# Designing a nanobody against an EthD domain-containing protein

The target is an EthD domain-containing protein from Actinomycetes.

Target sequence: MARTIMMVFTNPRSAEQEAEYNAWYNQVHLKELLDVPGVVAATRYRVAEGAGTTEPSHRYVALYEVEGEPAAVFGALATRTADMSMSPALDTEGAQVVFWEAIDGGSLSR

Starting nanobody, numbered sequentially rather than by an antibody scheme: QVQLQESGGGLVQAGGSLRLSCAASGNVNISSLMGWYRQAPGKEREFVAAIQRTRQGMYADSVKGRFTISRDNAKNTVYLQMNSLKPEDTAVYYCASVFSGYWGQGTQVTVSS

Folding the sequences together gives this model.
Amino acid sequence: MARTIMMVFTNPRSAEQEAEYNAWYNQVHLKELLDVPGVVAATRYRVAEGAGTTEPSHRYVALYEVEGEPAAVFGALATRTADMSMSPALDTEGAQVVFWEAIDGGSLSR
Amino acid sequence: QVQLQESGGGLVQAGGSLRLSCAASGNVNISSLMGWYRQAPGKEREFVAAIQRTRQGMYADSVKGRFTISRDNAKNTVYLQMNSLKPEDTAVYYCASVFSGYWGQGTQVTVSS
């Protein structure tokens, strides 16, 4: 796993648009994000059914492995977003972006 | 649908200051992630600063400590305070609504030596 990841927390704009949102995200948006300089891998997650531990503010997260400085990736993202096929099914007002850095000694594997 | 309008650019001597504004028109709110970019003649557009709804700012290294991004969500406006300006800051400055893919038309900043 890269030493830096970018998590993008999003929701569909409405329940009626959720299928459209997921189709666009998976079939179009992830590919466009992989073309952003510094983005090297992408994986989407949803809140697991039946988890029952909390009410999250977002039901979906996209995890991107990134190389380079977060500020440069932000810059490339915004530049490329002008040319991307953005879906009206995305709730843009509620979206949040967080960069995370690996902690030395914070990784174990089997 | 959403239009972004930059203002506040102009000519200033090195060491001076300018404050750029970016207002969203219409009845829609600006996105959770707003950014400022700049482009000098013959160069690629580069990132300057970004701000999330939580008002946390992120800056390019070249402007850190000199520029401050802020937002007023009630006015649907984002600001860029530019202090200690240098000739290399000369560029057209663009405001962007990152998740919505909207850009302003840009405002010229010229810093003379």

All structures and effects on binding here are computed from a model's assessment of the interface, not measured.

## 1. Positions 32, 53 and 99

What happens when the binder changes Ser32 to His, Arg53 to Lys and Phe99 to Val? Ser32, in CDR1, hydrogen-bonds to the backbone of target Thr92 and Ala95. Arg53, in CDR2, bonds to the backbone of target Glu93, while Phe99, in CDR3, rests against target Thr92, Ala95 and Val97.

Predicted affinity falls sharply, and the starting design remains the running best. The mutant has no reliable modelled placement on the target. Histidine may crowd the target loop, or valine may leave a gap, but the three changes cannot be judged separately.

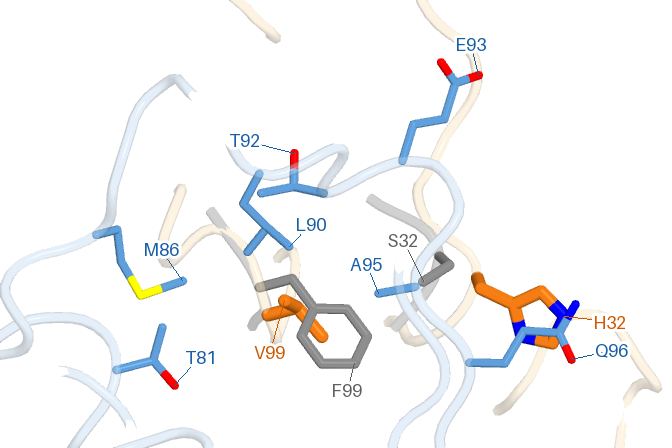
Binder Phe99 to Val and Ser32 to His near target Thr92, Glu93 and Ala95, with old side chains gray, new ones orange and target residues blue. In every panel, a dashed line is a polar contact in that particular model; some don't hold up in repeat predictions, and the text doesn't count them.

## 2. Positions 99 and 100

How does the binder respond to Phe99 to Leu with Ser100 to Asn? In CDR3, Phe99 touches target Thr92, Ala95 and Val97, and Ser100 only grazes Thr92.

Predicted affinity rises, making this mutant the running best. Leu99 keeps just the Thr92 contact, Asn100 hydrogen-bonds to that threonine, and binder Val98 gains a backbone hydrogen bond with target Thr81. A smaller hydrophobic residue beside a longer polar one may let CDR3 settle more snugly, though the credit belongs to the pair.

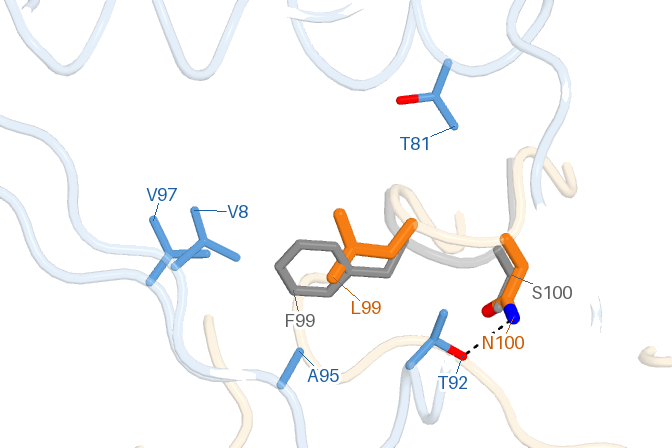
Binder Phe99 to Leu and Ser100 to Asn, with target Thr81, Thr92, Ala95 and Val97.

## 3. Position 99

What does Leu99 to Arg do on its own? This binder leucine lies against target Thr92.

The result is a steep fall in predicted affinity, with no dependable binding arrangement, so Leu99 stays. The target surface here is uncharged, and a long, charged side chain would probably lose contact with water without finding a partner in return.

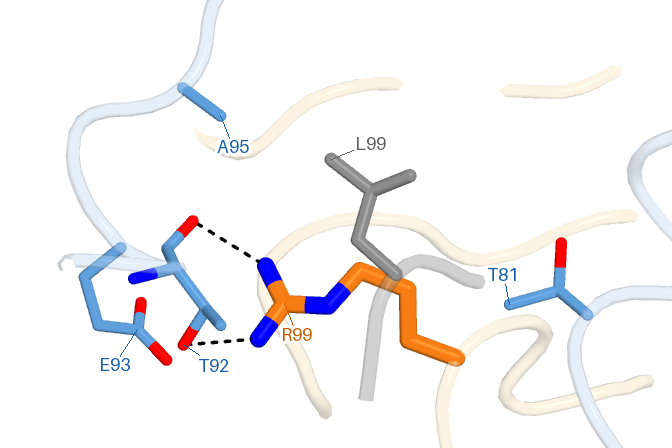
Binder Leu99 to Arg, with target Thr81, Thr92, Glu93 and Ala95.

## 4. Position 101

What follows from Gly101 to Gln in the binder's CDR3? The glycine, with no side chain, makes only faint contact with target Thr81.

Predicted affinity rises, and Gln101 joins the running best. It hydrogen-bonds to the backbone of target Thr81, Ala82 and Met84 and leans on Met86. A helix ends here, and such ends expose backbone groups that a glutamine amide can satisfy, which likely explains the gain.

Other contacts shift too. Binder Phe47 reaches target Ala78, Val98 trades target Leu77 and Ala78 for Thr81, and Tyr37 loses a bond to the backbone of target Phe74.

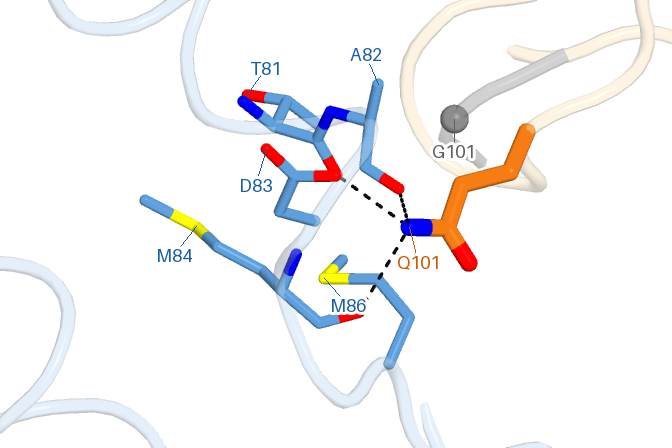
Binder Gly101 to Gln, with target Thr81, Ala82, Met84 and Met86.

## 5. Positions 29, 59 and 99

What comes of Asn29 to Gly, Tyr59 to His and Leu99 to Ile in the binder? Asn29, in CDR1, touches and hydrogen-bonds to target Glu93. Tyr59, in CDR2, brushes target Ala71, and Leu99 meets target Thr92.

Predicted affinity falls a long way, and none of the changes is kept. His59 remains marginal and Ile99 touches both Thr92 and Ala95, but Gly29 has no consistent partner. Binder Ser31 loses its contact with Thr92, and Ser32 its backbone-to-backbone bond there. A loosened CDR1 is a plausible cause, though any of the changes could contribute.

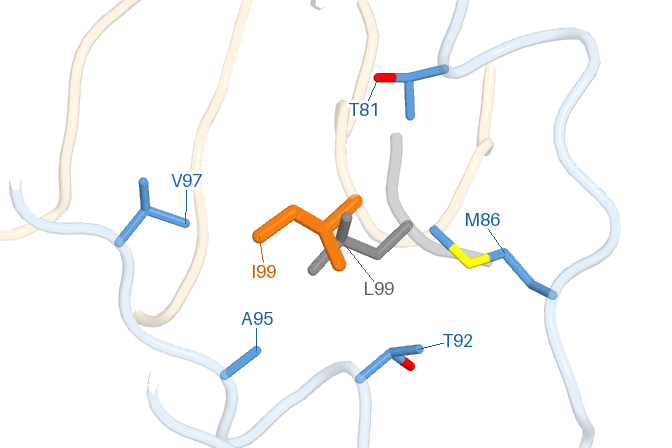
Binder Leu99 to Ile, with target Thr81, Met86, Thr92, Ala95 and Val97.

## 6. Positions 29 and 58

How does Asn29 to Thr fare alongside Met58 to Phe? Binder Asn29 bonds to target Glu93, while Met58, in CDR2, lies against target Ala71, Phe74 and Phe99.

This mutant's predicted affinity falls, leaving the running best unchanged. Thr29 hardly reaches Glu93, and Phe58 keeps both target phenylalanines but not Ala71. Binder Gln101 also loses its bonds to target Thr81 and Ala82. New hydrogen bonds from binder Ser31 to target Thr92 and from Val98 to Thr81 apparently do not compensate.

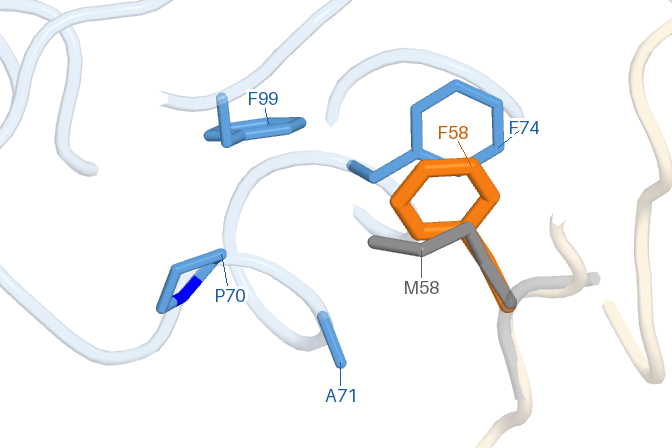
Binder Met58 to Phe, with target Pro70, Ala71, Phe74 and Phe99.

## 7. Positions 29, 32 and 101

What if the binder takes Asn29 to Ile, Ser32 to Leu and Gln101 to Tyr? All three original residues form hydrogen bonds with the target: Asn29 with Glu93, Ser32 with Thr92 and Ala95, and Gln101 with Thr81, Ala82 and Met84.

A large fall in predicted affinity rules the set out, and the model cannot place the mutant with confidence. Isoleucine and leucine side chains cannot hydrogen-bond, and a rigid tyrosine is unlikely to mimic glutamine, so several polar anchors probably go at once.

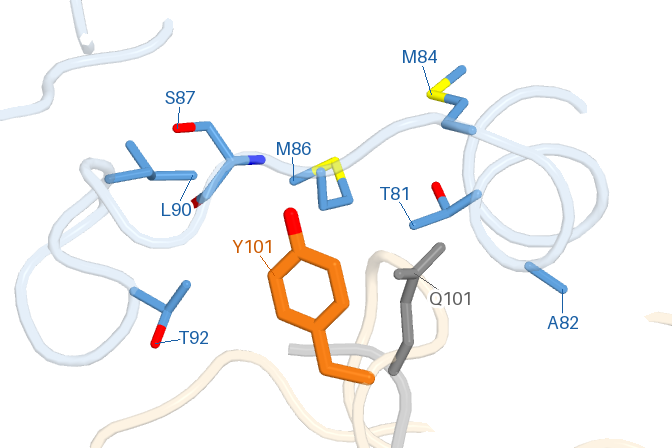
Binder Gln101 to Tyr, laid onto the earlier design's pose, with target Thr81, Ala82, Met84 and Met86.

## 8. Position 29

What is the effect of Asn29 to Thr alone? The binder's asparagine sits against target Glu93 and hydrogen-bonds to it.

Predicted affinity falls, so Asn29 is retained. Thr29 only skims Glu93, and binder Ser31 loses its contact with target Thr92, although Val98 gains contacts with target Ala78 and Thr81. Threonine is polar but probably too short to replace the amide. This change could account for the fall in mutant 6 without any harm from Phe58.

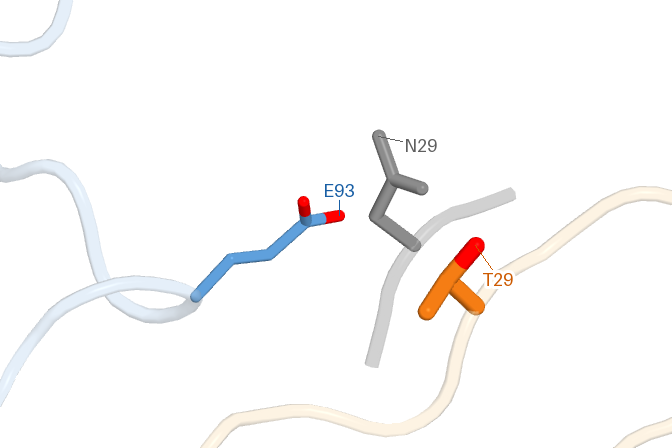
Binder Asn29 to Thr, with target Glu93.

## 9. Positions 29, 59 and 99

Where do Asn29 to Phe, Tyr59 to Gly and Leu99 to Gln take the binder? Asn29 bonds to target Glu93, Tyr59 lightly touches target Ala71, and Leu99 rests on target Thr92.

Predicted affinity falls heavily, no trustworthy complex emerges, and the running best stands. The changes put a nonpolar ring where a hydrogen bond was, and a polar amide where a hydrophobic contact was. Glycine might also destabilize the nanobody itself, but the share of each is unknown.

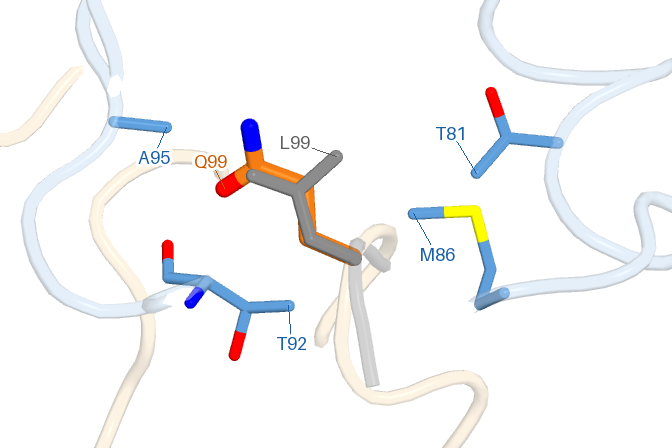
Binder Leu99 to Gln, with target Thr81, Met86, Thr92 and Ala95.

## 10. Positions 29, 32 and 99

What is the result of Asn29 to Tyr, Ser32 to Tyr and Leu99 to Tyr? These binder residues all meet one target loop: Asn29 at Glu93, Ser32 at Thr92 and Ala95, and Leu99 at Thr92.

Predicted affinity drops far below that of the running best, and the tyrosines are discarded. The mutant's position on the target is uncertain. So many large rings around one short loop may simply not fit.

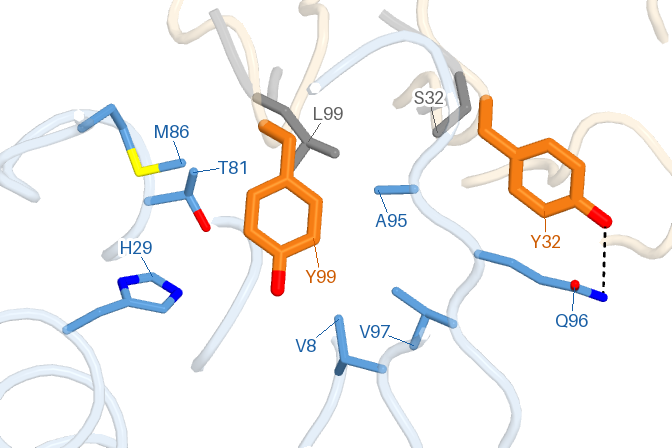
Binder Ser32 to Tyr and Leu99 to Tyr, with target Thr81, Met86, Ala95, Gln96 and Val97.

## 11. Positions 31 and 32

How do Ser31 to Gly and Ser32 to Pro affect the binder's CDR1? Ser31 touches target Thr92, and Ser32 bonds to Thr92 and Ala95, partly through its own backbone.

Predicted affinity falls, and both serines stay. Gly31 merely grazes target Glu93, while Pro32 rests against it without the former hydrogen bonds. Binder Gln52 and Met58 also lose their packing against target Val97 and Phe99, respectively. Proline has neither a hydroxyl nor a backbone NH, making it the likelier cause.

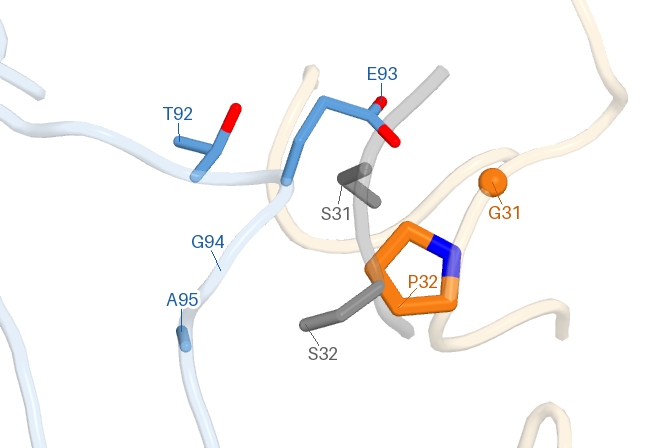
Binder Ser32 to Pro and Ser31 to Gly, with target Thr92, Glu93, Gly94 and Ala95.

## 12. Positions 30, 32 and 50

What do Ile30 to Thr, Ser32 to Ala and Ala50 to Ser do together? Binder Ile30 brushes target Glu93, Ser32 bonds to target Thr92 and Ala95, and Ala50, in CDR2, sits against target Phe74.

The combination brings a fall in predicted affinity and is set aside. Thr30 makes no lasting contact, Ala32 touches Glu93 without hydrogen bonds, and binder Ser31 loses Thr92. Ser50 still meets Phe74. The weaker hold on the loop, or a hydroxyl against a hydrophobic ring, could be responsible.

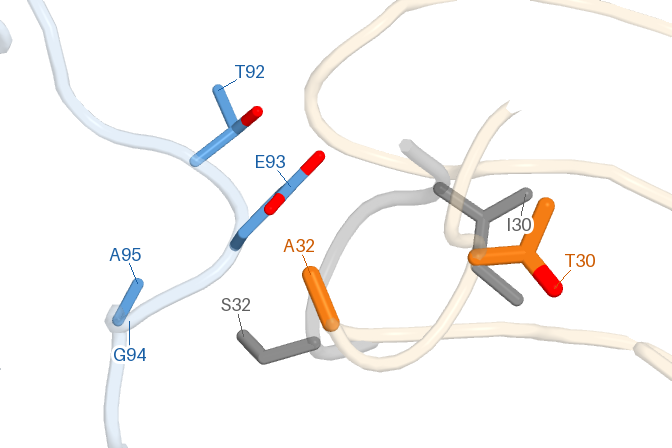
Binder Ser32 to Ala and Ile30 to Thr, with target Thr92, Glu93, Gly94 and Ala95.

## 13. Positions 56 and 98

What happens with Gln56 to Ala and Val98 to Pro? Binder Gln56, in CDR2, has only slight contact with target Val97, while Val98, in CDR3, lies against target Thr81.

Predicted affinity falls, so neither change is carried forward. Ala56 has no regular contact, and Pro98 still touches Thr81. The main losses are in CDR1, where Ser31 no longer touches target Thr92 and Ser32 no longer bonds to it. Proline may reshape CDR3 and disturb the neighbouring loop, but the local contacts do not explain the result.

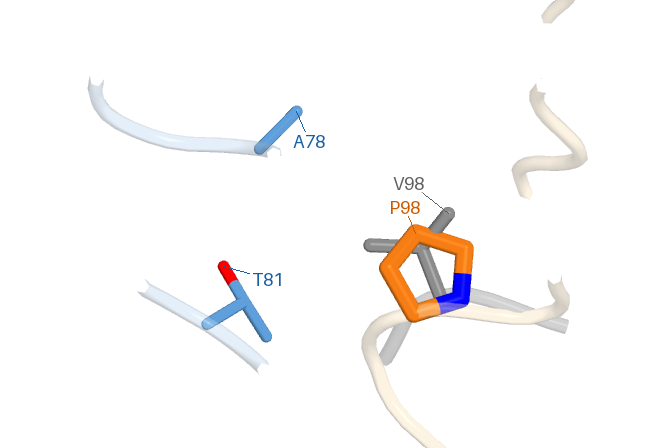
Binder Val98 to Pro, with target Ala78 and Thr81.

## 14. Positions 52 and 99

How does the binder take Gln52 to Val with Leu99 to Trp? Gln52, in CDR2, touches target Val97 and hydrogen-bonds to its backbone, and Leu99 contacts target Thr92.

There is a large fall in predicted affinity, with no credible docked arrangement, and the running best holds. Valine's side chain cannot bond to the target strand, and tryptophan may be too bulky. Either could be enough.

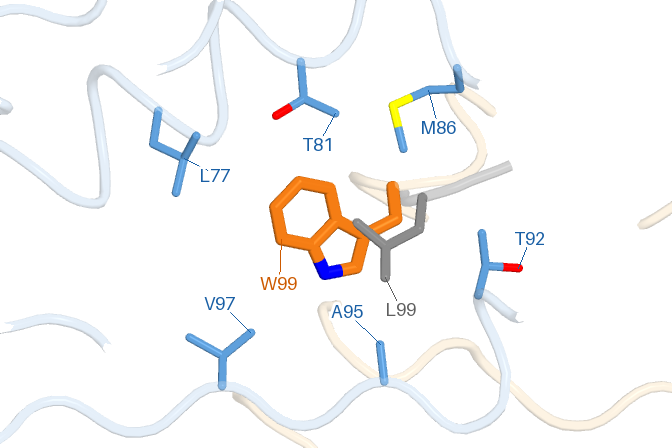
Binder Leu99 to Trp, with target Leu77, Thr81, Met86, Thr92, Ala95 and Val97.

## 15. Positions 98 and 99

What about Val98 to Ser with Leu99 to Phe, which restores the starting residue? Binder Val98 rests against target Thr81, and Leu99 against target Thr92.

Predicted affinity falls steeply, the modelled placement is unreliable, and both changes are dropped. The starting design accommodated Phe99, so the ring is not inherently excluded. Serine may remove needed hydrophobic support, or phenylalanine may fit less well beside Asn100 and Gln101.

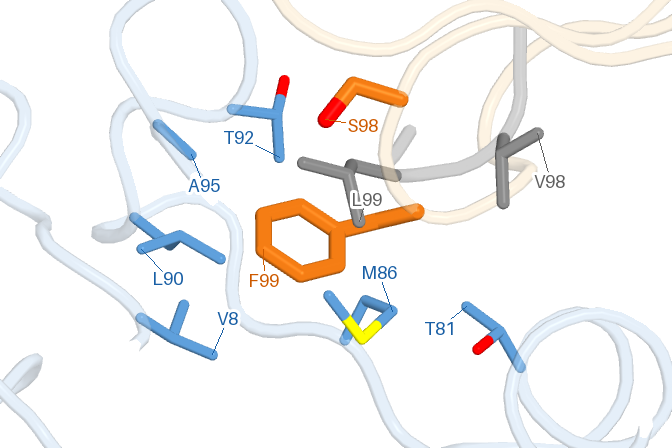
Binder Leu99 to Phe and Val98 to Ser, with target Thr81, Met86, Leu90, Thr92 and Ala95.

## 16. Positions 33, 53 and 58

What follows from Leu33 to Ile, Arg53 to Lys and Met58 to Phe? Binder Leu33, in CDR1, touches target Phe74. Arg53 bonds to the backbone of target Glu93, and Met58 meets target Ala71, Phe74 and Phe99.

Predicted affinity rises, and all three changes enter the running best. Ile33 lightly touches Phe74 and target Val97, Lys53 preserves the Glu93 bond, and Phe58 lies against both target phenylalanines. Binder Ser31 loses its close contact with target Thr92, which therefore seems dispensable. Aromatic packing by Phe58 is a plausible benefit, but no mutant isolates it and the contacts show no obvious gain.

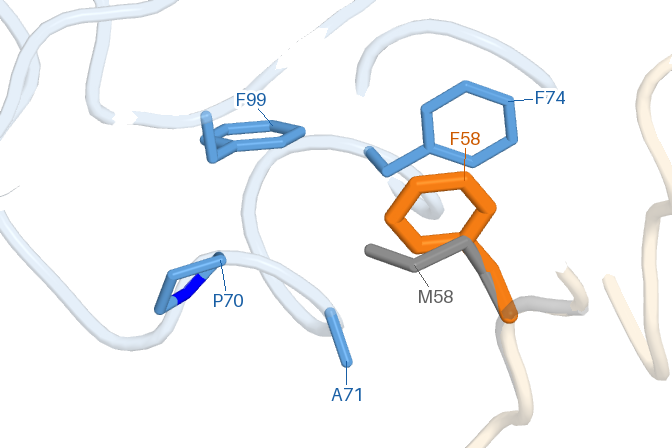
Binder Met58 to Phe, with target Pro70, Ala71, Phe74 and Phe99.

## 17. Positions 30, 31 and 32

What comes of Ile30 to Leu, Ser31 to Gly and Ser32 to Ala? Binder Ile30 now has no consistent target contact, and Ser31 grazes target Thr92. Ser32 bonds to Thr92 and Ala95 and touches Glu93 and Gly94.

Predicted affinity is essentially unchanged, so the running best stays. Leu30 and Gly31 remain peripheral, while binder Ile33 settles against target Phe74. Ala32 lacks the hydroxyl's bonds but still touches Glu93 and Ala95 and, unlike in mutant 12, keeps the backbone-to-backbone bond with Thr92. That bond may matter more than the hydroxyl.

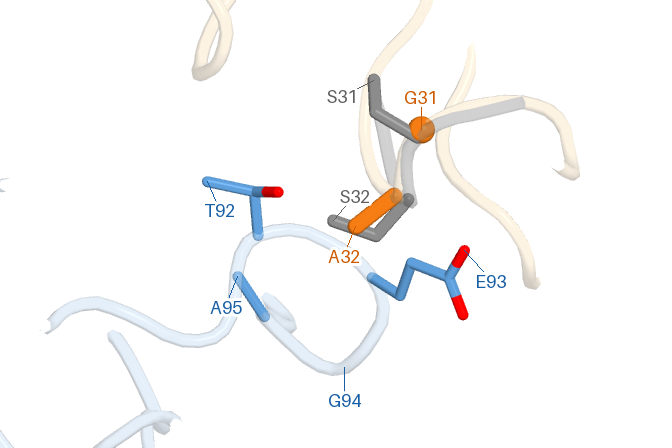
Binder Ser32 to Ala and Ser31 to Gly, with target Thr92, Glu93, Gly94 and Ala95.

## What this target wants from a binder

Mutant 16 is the best overall, with a confidently modelled interface and predicted affinity far above the start. It carries Leu33 to Ile, Arg53 to Lys, Met58 to Phe, Phe99 to Leu, Ser100 to Asn and Gly101 to Gln.

Final sequence: QVQLQESGGGLVQAGGSLRLSCAASGNVNISSIMGWYRQAPGKEREFVAAIQKTRQGFYADSVKGRFTISRDNAKNTVYLQMNSLKPEDTAVYYCASVLNQYWGQGTQVTVSS

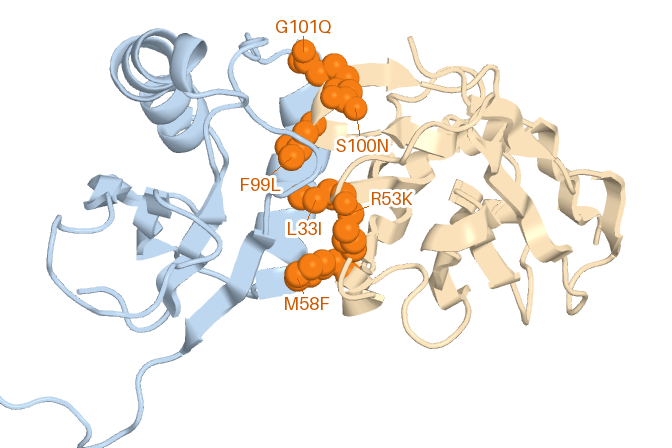
The whole final complex, with the target pale blue, the binder pale orange and side chains that differ from the start as orange spheres.

Along the target's helical face, the predictions favor hydrophobic cover. Binder Phe47, Ala50 and Phe58 surround target Phe74, with Phe58 also meeting target Phe99. Binder Tyr37, Val98 and Trp103 cover target Ala78, Thr81 and Ala82, respectively. At the helix end, they favor an amide that reaches the backbone: Gln101 is the only gain traced to a single change.

Around the target loop from Thr92 to Ala95, the predictions favor a small residue at binder position 32 that keeps its backbone bond, Leu99 and Asn100 against Thr92, and a long hydrogen-bond donor such as Lys53 at Glu93. Gln52 extends this polar network to target Val97. Asn29 is preferred over threonine, although it is not among the final design's main contacts.

The clearest thing to avoid is arginine at binder position 99. Mutants with bulky residues at 32, proline at 32 or 98, or replacements for Gln52 or Gln101 also have lower predicted affinity, though each carries other changes that may share the blame.